# A helical minibinder against a phosphocarrier protein

The target was a phosphocarrier protein from Alphaproteobacteria, or possibly one domain of it.

Target sequence: MTDRCVTLCNERGLHARASAKFVRLAGEFDAEVTVDKAGQSVVGTSIMGLMLLAAACGEAIRIRAEGPEAEAAVAALADLVGRGFDE

Starting minibinder, 75 residues: GDEKVEKLKKAILYIMEEFIKFVKEEDGDDDELVEIAEEFYDELKKYLDKDPKNLGKLYKAFIKFLGDIEKDILD

Structure prediction before any mutation:
Amino acid sequence: MTDRCVTLCNERGLHARASAKFVRLAGEFDAEVTVDKAGQSVVGTSIMGLMLLAAACGEAIRIRAEGPEAEAAVAALADLVGRGFDE
Amino acid sequence: GDEKVEKLKKAILYIMEEFIKFVKEEDGDDDELVEIAEEFYDELKKYLDKDPKNLGKLYKAFIKFLGDIEKDILD
Repeated sequence: MTDRCVTLCNERGLHARASAKFVRLAGEFDAEVTVDKAGQSVVGTSIMGLMLLAAACGEAIRIRAEGPEAEAAVAALADLVGRGFDE
Repeated sequence: GDEKVEKLKKAILYIMEEFIKFVKEEDGDDDELVEIAEEFYDELKKYLDKDPKNLGKLYKAFIKFLGDIEKDILD
């Protein structure tokens, strides 16, 4: 299992469009992605689940992955979050 | 009872269907917002089928989604 903690830096945080970008990127990897915040966990391929985490700008999430491409998935997703979902 | 839950489920799904029509009319059938709205609608249907009594969580998700889309249209 590979994981990384990242802090959201886009003004709107994990809103619908950002969550959709996360889900699409996560789906490109042969890995099962999970996102944790404040003791809650959601599947990284669920747009509804990600939005319900209500992660805001300045808040941290933990991205976890398991599978053949887990390290690549975590790195790519952390980079996406670090770029503020290109917003 | 079960009748009230089923009515509310139908109402939520109806509102979501009409909202998708609205997004298509404003942004076109192949727009990114339409795709996002349709994916959210599919997830909403799954959650309503699995846990019909947890309407508070589903209501929160529905309201948050509408608010997010409103900002995307108005901004």

The target's site combined a hydrophobic patch (Ile47, Met48, Met51 and Leu52) with a basic flank (Arg12, Arg17 and Arg24). The binder faced it with helices 2 and 3. All structures and effects on binding were computed, and none was measured. Each mutant was built on the running best and compared with it.

## Helix 3

D68N replaced binder Asp68, which formed a salt bridge with target Arg12 and touched His15 and Ala16. The mutant was level by the score and was not kept. Asn68 hydrogen-bonded to the target backbone at Leu14, Ala16 and Met51, perhaps offsetting the lost charge pair.

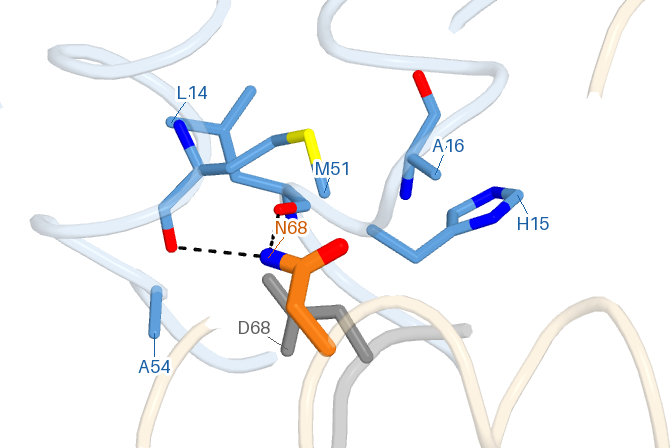
D68N near target Leu14, His15, Ala16 and Met51, with the old binder laid onto the new pose (old side chain gray, new orange, target blue). Each close-up shows one of several predicted models, with close polar atoms joined by dashes; the description keeps to bonds found in a majority of the models.

D72A removed the carboxylate of binder Asp72, which paired with target Arg12 and Arg17. This mutant was expected to be a far weaker binder. It could not be placed reliably on the target, suggesting that the acid had anchored the end of helix 3.

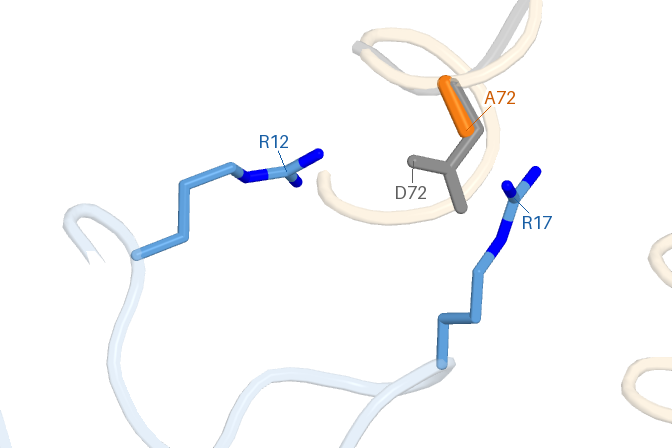
D72A beside target Arg12 and Arg17.

L58G, A61K and K71A came together. Binder Leu58 had grazed target Met48, Ala61 had rested on Met48 and Leu52, and Lys71 had lain against Arg12. No real change in binding was expected, and the starting design stayed. Gly58 had no lasting contact, Lys61 kept both partners, and Ala71 only brushed the arginine.

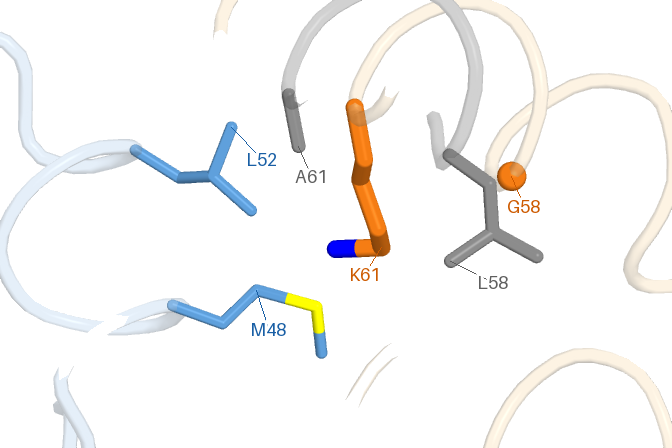
A61K and L58G near target Met48 and Leu52.

L58V shortened binder Leu58, at the fringe of target Met48. The mutant was superior by the score and became the running best. Val58 made no consistent target contact in this model, so the contacts did not explain the gain.

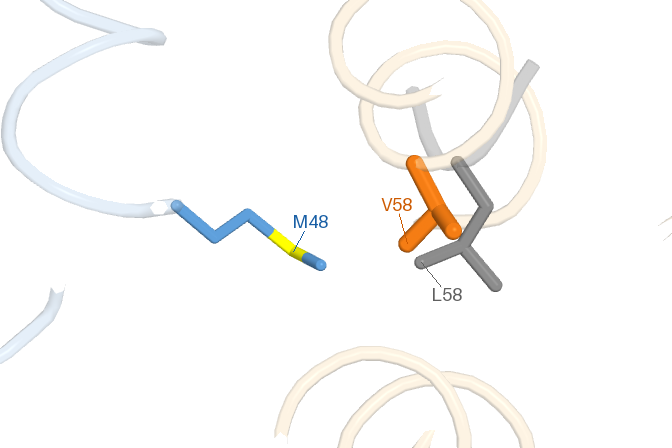
L58V with target Met48.

## Helix 2 across the site

I36R put a charge in place of binder Ile36, which sat against target Arg17 and Ala20. By the score it was far inferior. No dependable bound arrangement emerged, plausibly because a long cation fitted poorly beside the target's own arginine.

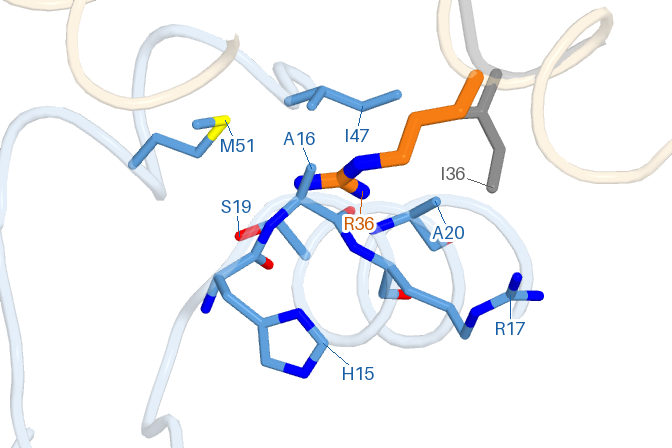
I36R laid onto the earlier design's pose, near target Ala16, Arg17, Ala20 and Ile47.

E32Q neutralized binder Glu32, a salt-bridge partner of target Arg17 and Arg24. Predicted binding was about the same, and the edit was dropped. Gln32 hydrogen-bonded to target Arg17, so a neutral polar contact may have sufficed.

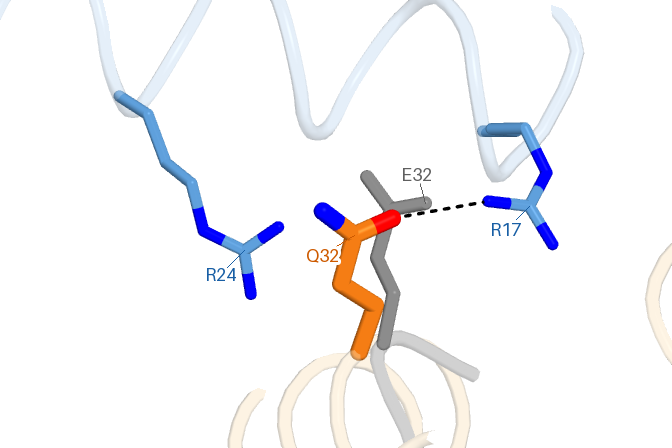
E32Q with target Arg17 and Arg24.

E43D shortened binder Glu43, which hydrogen-bonded to target Ser46 and the backbone of Ile47 and Met48. Expected to be a stronger binder, the mutant was carried forward. Asp43 kept those bonds, and binder Tyr47 gained contact with target Leu52. Carboxylates suit the exposed backbone amides at the start of a helix, and the shorter side chain may have met them with less loss of freedom.

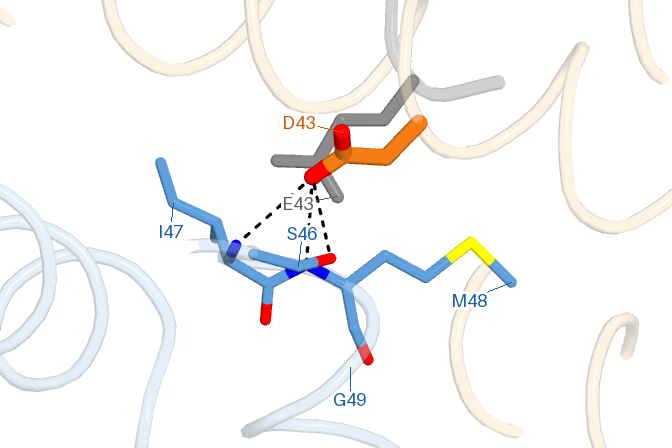
E43D beside target Ser46, Ile47, Met48 and Gly49.

## Around target Leu52

D27A, Y47M and A61T were combined. Binder Asp27 had no regular target partner, Tyr47 lay on target Met48, Gly49 and Leu52, and Ala61 touched Leu52. The combination was superior by the score, and all three edits joined the running best. Met47 packed against target Met48 and Leu52, Thr61 reached Met51 as well as Leu52, and Ala27 stayed out of contact. Binder Lys57 also gained contacts with target Leu52, as did binder Leu33 with target Arg17. A closer fit around the hydrophobic patch was a plausible cause, though no single edit could be credited.

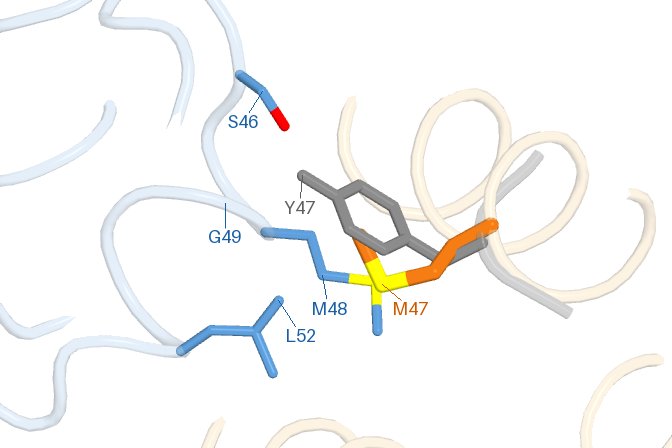
Y47M near target Ser46, Met48, Gly49 and Leu52.

K57L replaced binder Lys57, which hydrogen-bonded to target Gln40 and the backbone of Leu52. The score hardly moved, and lysine stayed. Leu57 retained only the packing against target Leu52, suggesting that those hydrogen bonds added little.

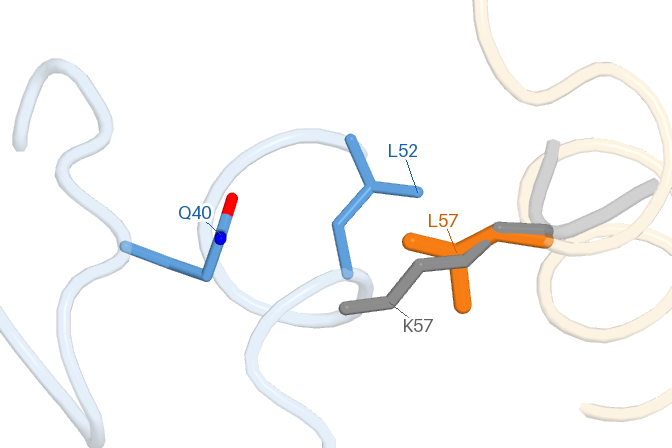
K57L with target Gln40 and Leu52.

## Along helix 2

D49K reversed the charge of binder Asp49, which had no lasting contact with the target. The mutant was expected to bind about equally well and was set aside. Lys49 found no partner either, which probably explained the tolerance.

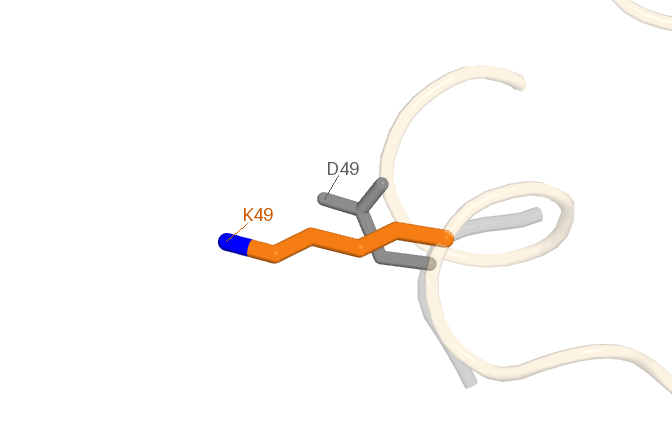
D49K, with no target residue near enough to draw.

E39Q removed the charge from binder Glu39, which leaned on target Ile47. It was comparable by the score and was not adopted. Gln39 made the same contact, which presumably needed no charge. Elsewhere, binder Leu33 parted from target Arg17, and binder Glu35 lost its salt bridge to target Arg24.

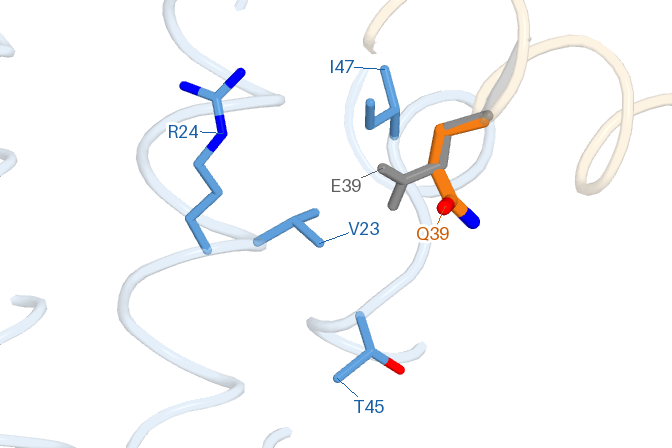
E39Q among target Val23, Arg24, Thr45 and Ile47.

L33R altered binder Leu33, which lay against target Arg17. A much weaker binder was expected. Arg33 made no stable contact, while binder Ile36 lost touch with target Arg17 and binder Lys71 with target Arg12. As at position 36, charge repulsion was a likely cause.

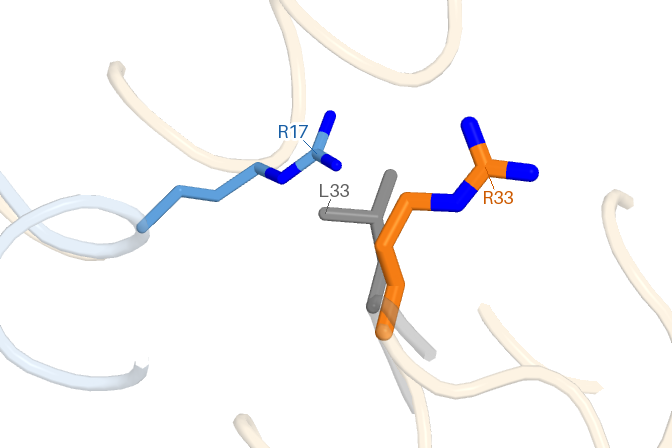
L33R with target Arg17.

D43A stripped binder Asp43 of the group that bonded to target Ser46 and the neighboring backbone. The mutant was inferior by the score. Ala43 merely touched target Met48, supporting the idea that the hydrogen bonds made by either acid mattered.

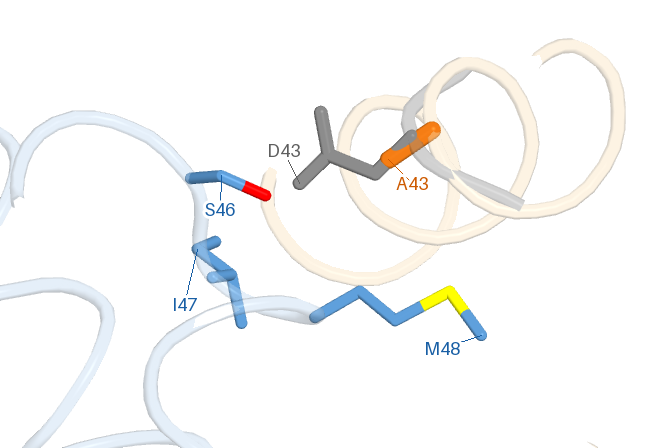
D43A beside target Ser46, Ile47 and Met48.

## The rim and helix 1

K50D, K57L and K71Y replaced three binder lysines. Lys50 had no regular contact, Lys57 engaged target Gln40 and Leu52, and Lys71 lay against the like-charged target Arg12. Expected binding was essentially unchanged, so none was kept. Asp50 remained unengaged, Leu57 rested on target Leu52, and Tyr71 on target Arg12. Any relief of repulsion may have been small or offset by the other edits.

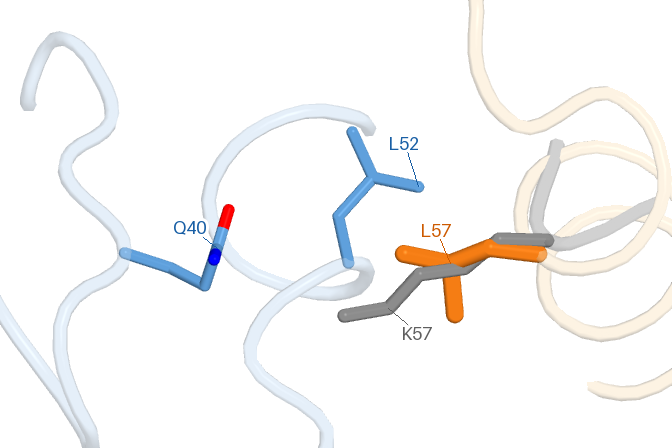
K57L in the combined mutant, near target Gln40 and Leu52.

E3N changed binder Glu3, which lay on helix 1 without a steady target partner. The mutant roughly tied with the running best by the score and did not replace it. Asn3 was likewise uninvolved, and binder Glu35 again lost its bridge to target Arg24 at no evident cost.

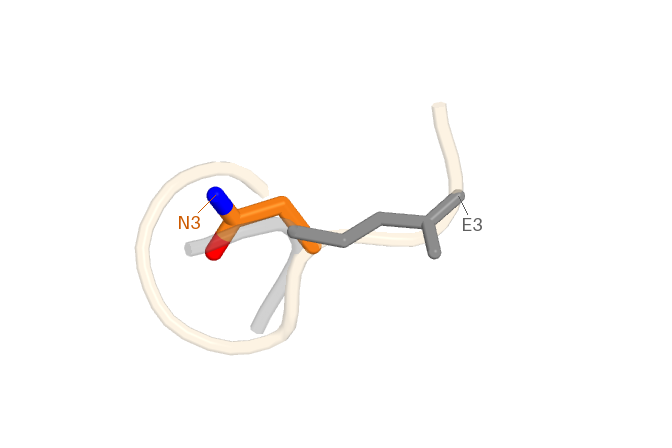
E3N, with no target residue close enough to show.

## Facing the target's arginines and Met51

E32R, L33A and E35L changed binder Glu32 and Leu33, both partners of target Arg17, and binder Glu35, which paired with target Arg24. The result was far inferior by the score. None of the new residues held a contact, and binder Ile36 also lost target Arg17. Removing two acids and adding a cation probably clashed with the basic flank, although lost packing could also have contributed.

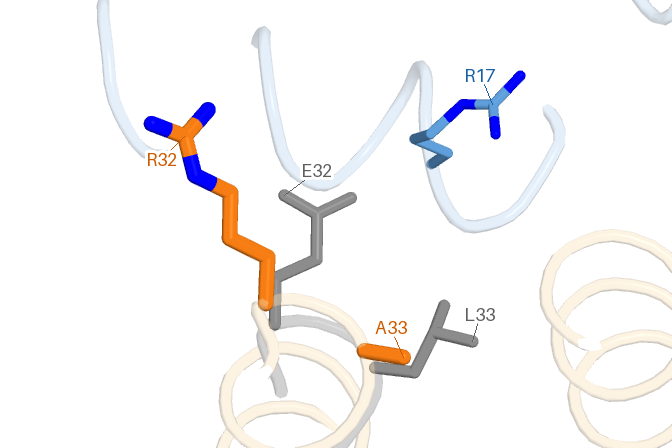
E32R and L33A with target Arg17.

E32P, E35K and K64R replaced the same two acids along with binder Lys64, which touched target Met51. This mutant was expected to be a weaker binder. Pro32 and Lys35 held no target contacts, whereas Arg64 kept the packing and added a hydrogen bond to the backbone of target Met51. Lost salt bridges, added positive charge or proline's disturbance of the helix could each have been responsible.

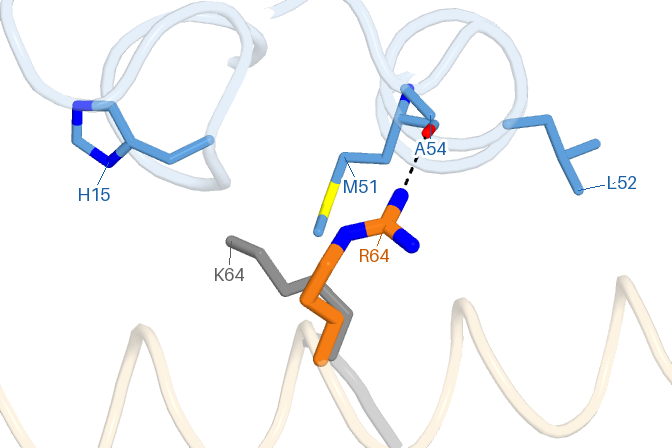
K64R near target His15, Met51, Leu52 and Ala54.

## The whole interface

The overall best design carried D27A, E43D, Y47M, L58V and A61T. It was far superior to the start by the score, and its interface was predicted with confidence.

Final sequence: GDEKVEKLKKAILYIMEEFIKFVKEEAGDDDELVEIAEEFYDDLKKMLDKDPKNLGKVYKTFIKFLGDIEKDILD

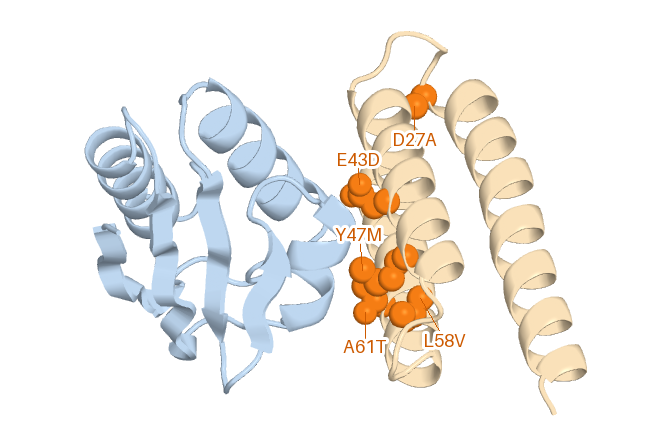
The final complex, with the target pale blue, the binder pale orange and side chains that differ from the start as orange spheres.

The predictions favored acids at two binder positions: Asp72 between target Arg12 and Arg17, and Asp43 against target Ser46 and the adjoining backbone, where aspartate outdid both glutamate and alanine. They also favored nonpolar Leu33 and Ile36 on the binder against target Arg17.

Binder Phe40, Leu44, Met47, Val58, Thr61 and Phe65 gave the target's hydrophobic patch a largely nonpolar cover in the final model, although positions 40, 44 and 65 were never varied. Binder positions 32, 39 and 68 each tolerated a neutral amide, and position 57 tolerated leucine.

The changes to avoid, by these predictions, were trimming the binder's acid at 43 or 72 to alanine and placing arginine at 33 or 36. Replacing both acids at 32 and 35 while adding positive charge opposite the target's arginines was also disfavored, though that evidence came only from combined edits.